A lone arginine projects from a loop of the target, a DUF3168 domain-containing protein, at a site otherwise built largely of β-strands and dotted with acidic residues. The designs ranked here are variants of a 68-residue minibinder.

Target sequence: MIDPVLELQGVITARLKANDDLRALIDRRVYDSVPRDRDGGVTAKFPYVSFGPTTELQDDADCIAATEFTLQIDAWSREPGFPEVRRIAKAVKAALHEQEITLAENALATFEWWRADVIRAPDGITSHAAITFRGVIEQS

Starting binder sequence: GRLRFTFIDDYFYNPAKEYIRQYGRKGFMEYFYMRYVREYSDRFPRDSIMEIVFDSNGILTITVRPRR

The two are predicted to dock like this:
Amino acid sequence: MIDPVLELQGVITARLKANDDLRALIDRRVYDSVPRDRDGGVTAKFPYVSFGPTTELQDDADCIAATEFTLQIDAWSREPGFPEVRRIAKAVKAALHEQEITLAENALATFEWWRADVIRAPDGITSHAAITFRGVIEQS
Amino acid sequence: GRLRFTFIDDYFYNPAKEYIRQYGRKGFMEYFYMRYVREYSDRFPRDSIMEIVFDSNGILTITVRPRR
Repeated sequence: MIDPVLELQGVITARLKANDDLRALIDRRVYDSVPRDRDGGVTAKFPYVSFGPTTELQDDADCIAATEFTLQIDAWSREPGFPEVRRIAKAVKAALHEQEITLAENALATFEWWRADVIRAPDGITSHAAITFRGVIEQS
Repeated sequence: GRLRFTFIDDYFYNPAKEYIRQYGRKGFMEYFYMRYVREYSDRFPRDSIMEIVFDSNGILTITVRPRR
């Protein structure tokens, strides 16, 4: 049985790569593993999108096979200022929010955009948008 | 319960290692709790057990469980 969050990430990747507005901004640069050199330096062409952290919450009293989760998608830009990364974040939201997503092996009960945070990365030159989605997965 | 954070893109992986090197594991755990865990504090109070795993593929996993 495929991991529910892994299955969802596969569907999200396909949706992001297929979205015309997003493609105009980042081409097909959607990564679950960002290209890196031997020293860990990013070699991906900017701008790009990658998967950020996921959170999974399971209650002690959870007798029902349901997991609350959050899924973060990261947008990265090296254009001056925040306009490019904000445009990417908006396109990511539009591609996924309130869109019907059906998983083959798992039941996705809810999936919605929650928030986006725009941040200057610690290197001082990269702009970062952390785009968080939340939902519930139920096992069948 | 259990709360698990998985950082698949390791942008945070190296900054977290550097933070631990400079301020210690306990300092990082306090920072991480306030930044990421606080919104779950009704189920995961500040004395919760936190496990931090850096893997060789650049994935950082942090698991939080209440002490009881």

Every structure and every effect on binding described here comes from computation, not from experiment. Each trial makes one mutation in the best design so far, called the reference, and only a mutation that improves on the reference is carried forward.

## Trial 1: R2Y

R2Y replaces an arginine early in the binder's first strand, whose contacts are unknown because the starting design cannot be placed reliably on the target. The mutation is predicted to make the binder bind better, and it enters the reference. Y2 pairs its backbone with target Q58, makes a further hydrogen bond to it and rests against it. Tyrosine suits β-strands and may help settle this one into register.

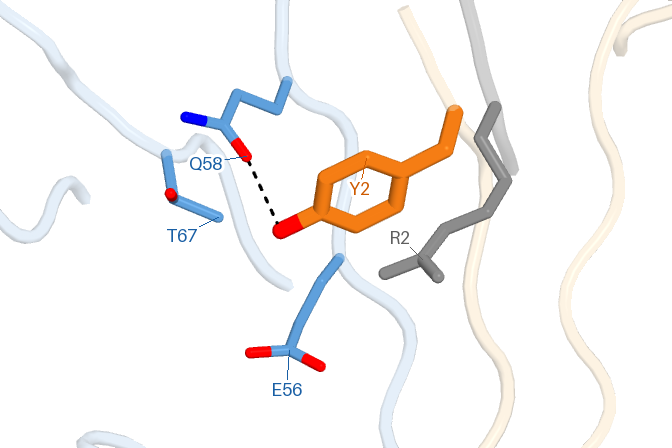
R2Y near target E56, Q58 and T67, with the old side chain in gray, the new one in orange and target residues in blue. Dashes in these pictures mark polar contacts in a single prediction; the text goes by what most predictions agree on, which may be fewer bonds.

## Trial 2: I8T

I8T puts a smaller, polar side chain in the loop after that strand, where I8 lies against target Q9. Judged against the reference, the variant's modelled hold is neither firmer nor looser, so I8 stays. T8 only grazes target Q9, D32, F51 and G52, suggesting that close packing against Q9 contributes little.

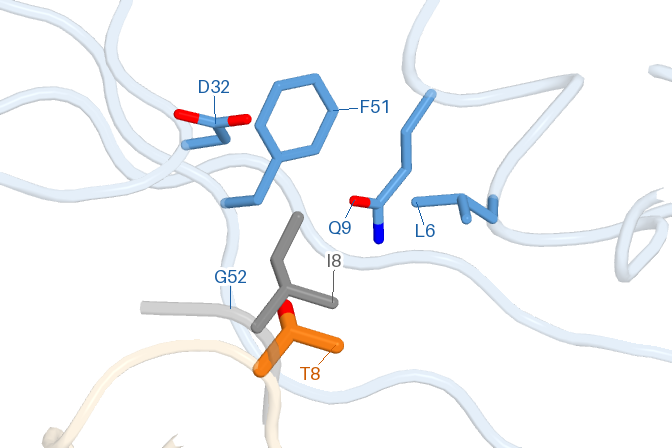
I8T with target L6, Q9, D32, F51 and G52.

## Trial 3: Y40F

Y40F removes the hydroxyl from a binder loop tyrosine that just brushes target T55. In terms of predicted binding, this is neither a gain nor a loss, and Y40 is kept. F40 sits against target L57, a suitable nonpolar partner for the ring. The hydroxyl appears dispensable in this background.

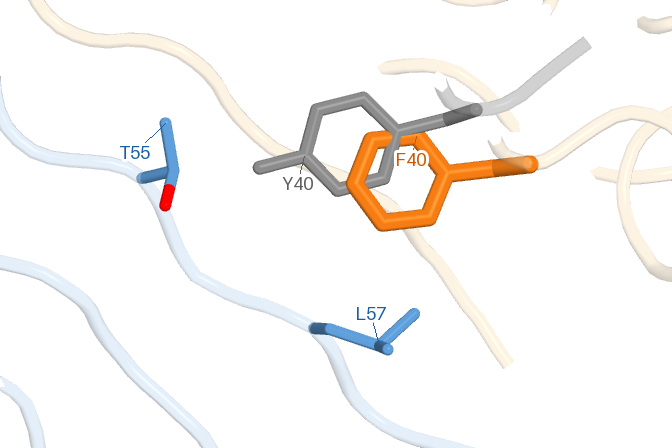
Y40F beside target T55 and L57.

## Trial 4: L3K

L3K introduces a charge into the binder's first strand, where L3 nestles against target L57. The computed binding comparison gives a large advantage to the reference, which retains L3. The variant has no dependable placement on the target. Lysine probably spoils a hydrophobic contact between the leucines that helps to position the strand.

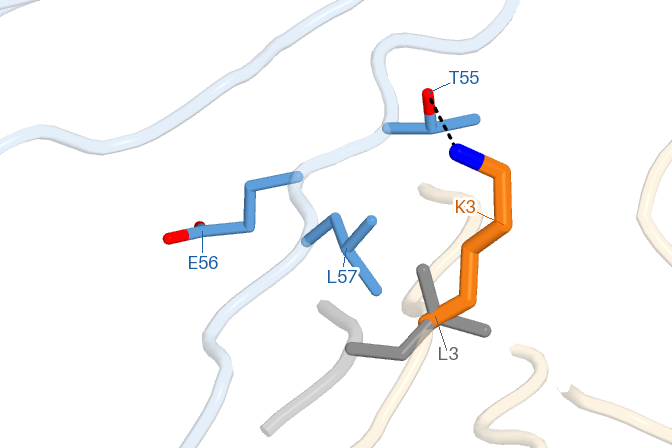
L3K with target T55, E56 and L57.

## Trial 5: D9S

D9S removes the charge from a binder loop residue that forms a salt bridge with target R36, the site's lone arginine. For D9S, predicted binding is lower, and D9 stays. The variant's position on the target is uncertain, so its contacts cannot be assigned. Serine can form hydrogen bonds but offers arginine no opposite charge, which may account for the loss.

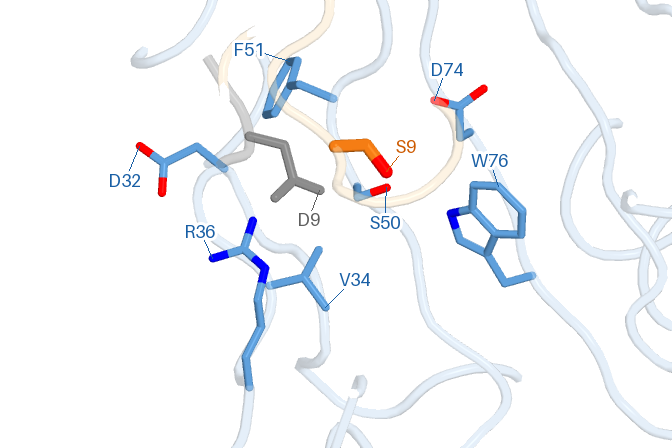
D9S among target D32, V34, R36, S50, F51, D74 and W76.

## Trial 6: T6L

Consider T6L, at a binder strand residue whose backbone is hydrogen-bonded to that of target T54. Relative to the reference, the expected affinity is greatly lowered, and T6 is retained. No reliable arrangement of the complex emerges. Leucine could in principle make the same backbone bond, so the cause may be its greater bulk or the loss of threonine's β-branching, which favors an extended strand.

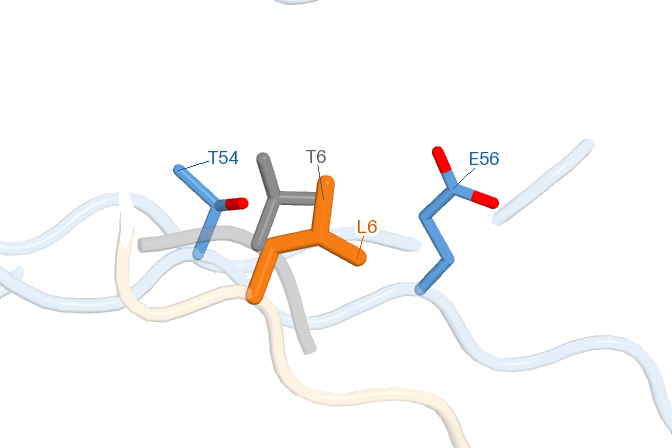
T6L beside target T54 and E56.

## Trial 7: L3R

L3R substitutes arginine for the binder leucine that contacts target L57. The mutation is predicted to make the binder bind far worse, and it is set aside. As with lysine, the binder cannot be positioned with confidence. Both long, positively charged residues fare poorly, supporting the inference that this position needs a nonpolar side chain.

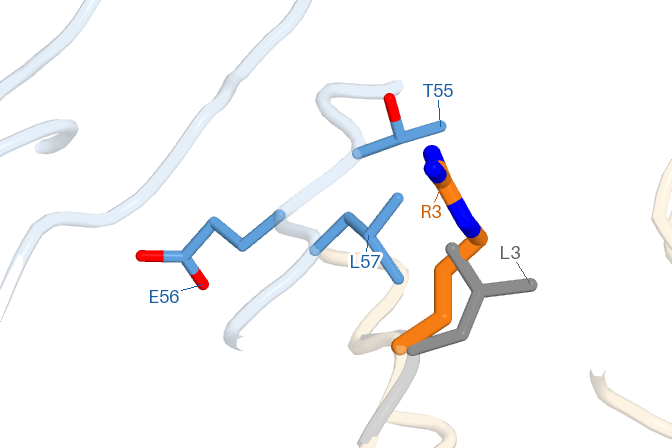
L3R, superimposed on the reference's pose, with target T55, E56 and L57.

## Trial 8: F12Y

F12Y adds a hydroxyl to a ring in the binder's first helix that has no consistent contact with the target. Judged against the reference, the variant's predicted hold is far firmer, and F12Y is carried forward with R2Y. Y12 lies over target G52 and P53 and hydrogen-bonds to target Q72 and D74, while binder Y11 gains contact with target W76. The hydroxyl probably anchors the ring at these polar partners, letting it cover the flat glycine and proline surface and drawing the helix into the interface.

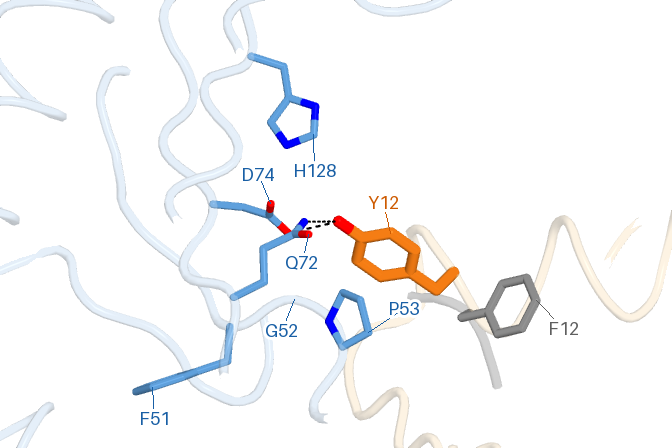
F12Y with target F51, G52, P53, Q72, D74 and H128.

## Trial 9: D10S

D10S alters a residue in the binder's first helix that leans on target R36 and forms a salt bridge with it. In terms of computed binding, the mutation is neither an advance nor a setback, so D10 remains. S10 hydrogen-bonds to R36, and binder D9 gains a hydrogen bond to the backbone of target V34. These bonds may offset the lost charge pair, or that pair may add little.

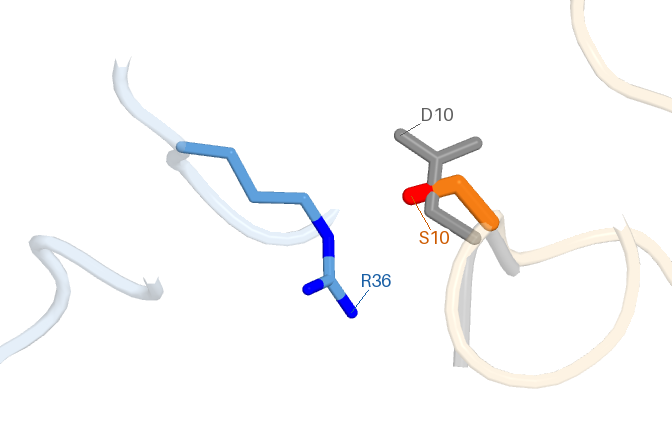
D10S next to target R36.

## Trial 10: Y40I

Y40I puts a branched aliphatic side chain in place of the binder loop tyrosine, which in the current reference rests against target L57. In predicted binding, the advantage goes to the reference, and Y40 stays. I40 makes no lasting target contact, binder I8 loses its contact with target D32, and binder D9 comes close to the like-charged target D74. Since phenylalanine is tolerated in an earlier background, the reach of an aromatic ring seems to matter more than hydrophobicity alone.

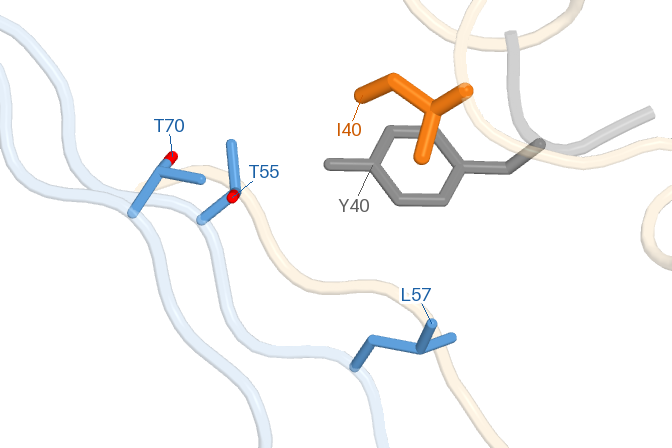
Y40I with target T55, L57 and T70.

## Trial 11: Y13V

Y13V shrinks a residue in the binder's first helix that has no persistent contact with the target. For Y13V, predicted binding is higher, and the mutation joins R2Y and F12Y in the reference. V13 also makes no regular contact, but binder D9 gains a hydrogen bond to the backbone of target V34, while binder I8 loses contact with target F51. The benefit may come from a shift in the preceding loop, though the contacts do not establish a cause.

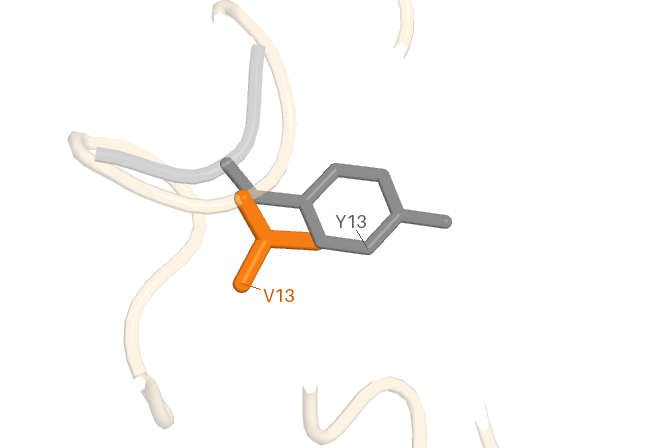
Y13V, with no target residue near enough to be drawn.

## Trial 12: D9V

Consider D9V, at the binder aspartate that now touches target V34, hydrogen-bonds to its backbone and pairs with target R36. The modelled affinity is sharply lowered relative to the reference, which keeps D9. V9 only skims target D32, S50 and F51. Binder D10 gains a salt bridge with R36 and binder Y11 reaches target P122, but these do not compensate. The likely problem is that valine's side chain can supply neither the charge nor the hydrogen bond.

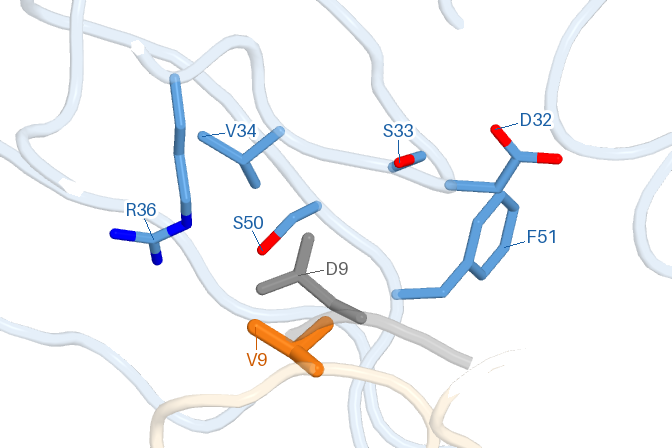
D9V among target D32, S33, V34, R36, S50 and F51.

## Trial 13: R4K

R4K exchanges basic residues in the binder's first strand, where R4 engages target E56 through backbone pairing, packing and a salt bridge. The binder is predicted to bind about as well as before, and R4 stays. K4 preserves all of these interactions and adds a salt bridge with target D3. Either positive side chain seems sufficient, with no evident benefit from the extra charge pair.

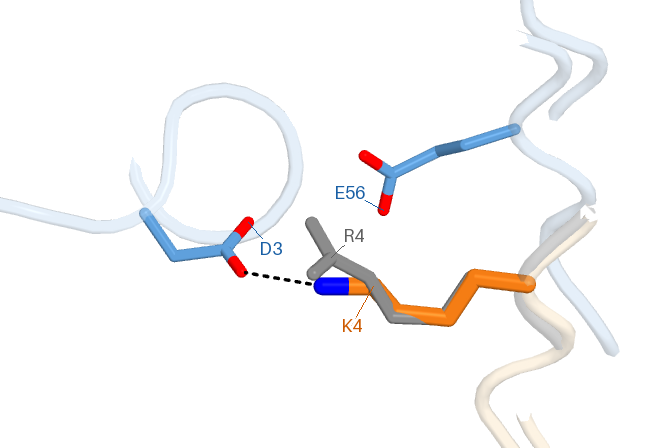
R4K with target D3 and E56.

## Trial 14: D9A

D9A trims to a methyl group the binder side chain that links target V34 and R36. Judged against the reference, the variant's computed hold is far looser, so the mutation is not kept. A9 makes only glancing contact with target F51, and binder Y12 gains packing against target D74. Serine, valine and alanine all lack the carboxylate, whose loss is the simplest explanation for their shared decline.

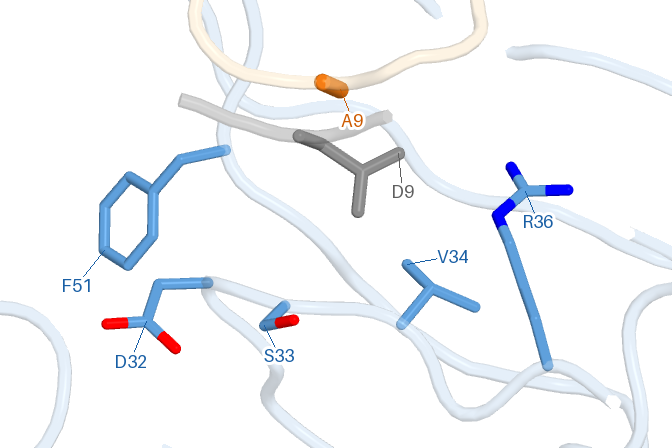
D9A with target D32, S33, V34, R36 and F51.

## Trial 15: Y11F

Y11F removes the hydroxyl from the binder helix residue that lies against target W76. In terms of expected binding, it is neither a gain nor a loss, and Y11 remains. F11 keeps the W76 contact and also meets target P122. The ring, which suits both of these largely nonpolar partners, appears to be the useful part.

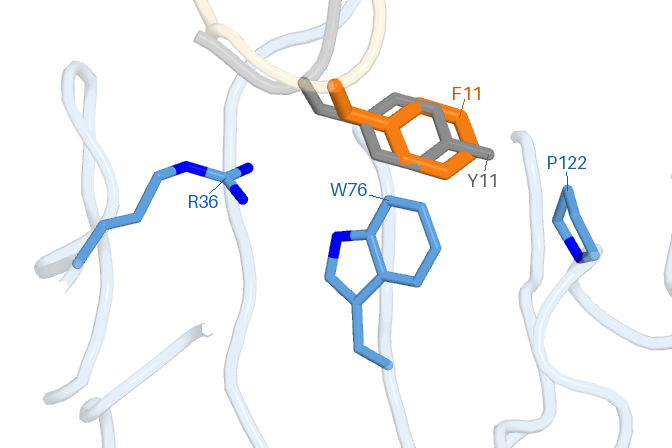
Y11F near target R36, W76 and P122.

## Trial 16: Y2L

Y2L replaces the binder tyrosine that pairs with, hydrogen-bonds to and rests on target Q58. The predicted binding comparison with the reference is a tie, and Y2 is retained. L2 keeps the backbone pairing and packing but lacks the additional hydrogen bond, while binder I8 regains contact with target F51. Tyrosine's advantage over the starting arginine therefore probably comes from uncharged bulk against Q58 more than from its hydroxyl.

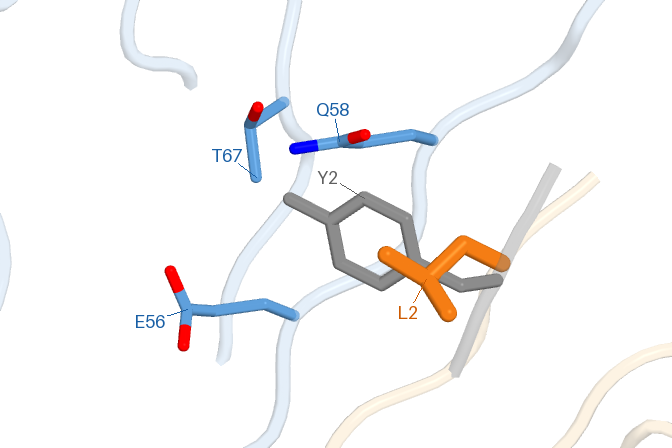
Y2L with target E56, Q58 and T67.

## Trial 17: F5L

F5L swaps an aromatic side chain for an aliphatic one in the binder's first strand, where F5 covers target T55. For F5L, modelled binding is steady, and F5 stays. L5 makes the same contact, suggesting that a moderately large hydrophobic group is enough here.

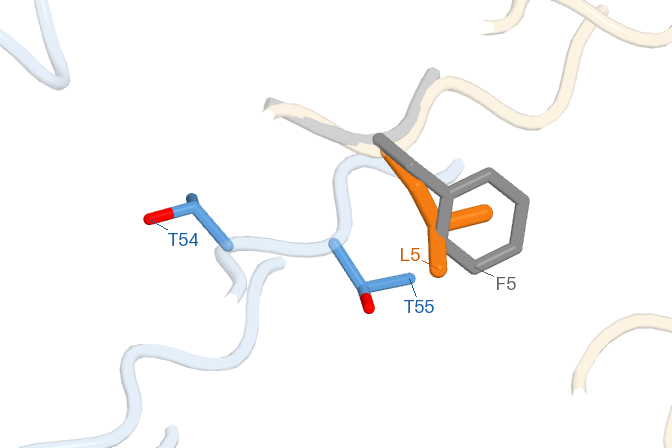
F5L beside target T54 and T55.

## Final design and target preferences

The best design is the variant from trial 11, carrying R2Y, F12Y and Y13V. It is predicted to bind far better than the starting design, and its interface is modelled with confidence.

Final binder sequence: GYLRFTFIDDYYVNPAKEYIRQYGRKGFMEYFYMRYVREYSDRFPRDSIMEIVFDSNGILTITVRPRR

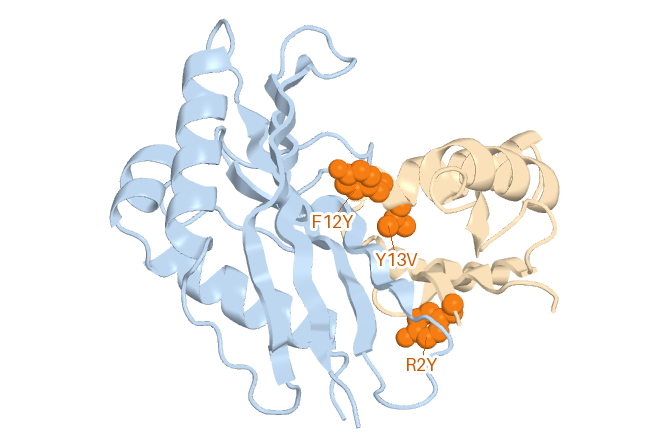
The whole final complex, with the target in pale blue, the binder in pale orange and side chains that differ from the start as orange spheres.

The predictions favor a binder strand whose positions 2, 4 and 6 pair through the backbone with target Q58, E56 and T54. Along it, they favor tyrosine or leucine at position 2, leucine at 3 and threonine at 6, while accepting arginine or lysine at 4 and phenylalanine or leucine at 5. Target L57 is a hydrophobic focus, met by binder L3, Y40 and F44, and an aromatic ring is preferred at position 40.

Beyond the strand, the predictions favor aspartate at binder position 9, facing target R36 and the V34 backbone, and tyrosine at 12, reaching target Q72 and D74. Either tyrosine or phenylalanine serves at 11 against target W76, valine outperforms tyrosine at 13, and positions 8 and 10 tolerate the small polar replacements tried. The modelled contacts of binder G1, F7, R43 and F44, with target D60, P53, D59 and L57 respectively, are untested by mutation.

The changes to avoid, on these predictions, are a positive charge at binder position 3, leucine at 6, loss of the carboxylate at 9 or the hydroxyl at 12, and isoleucine in place of the ring at 40.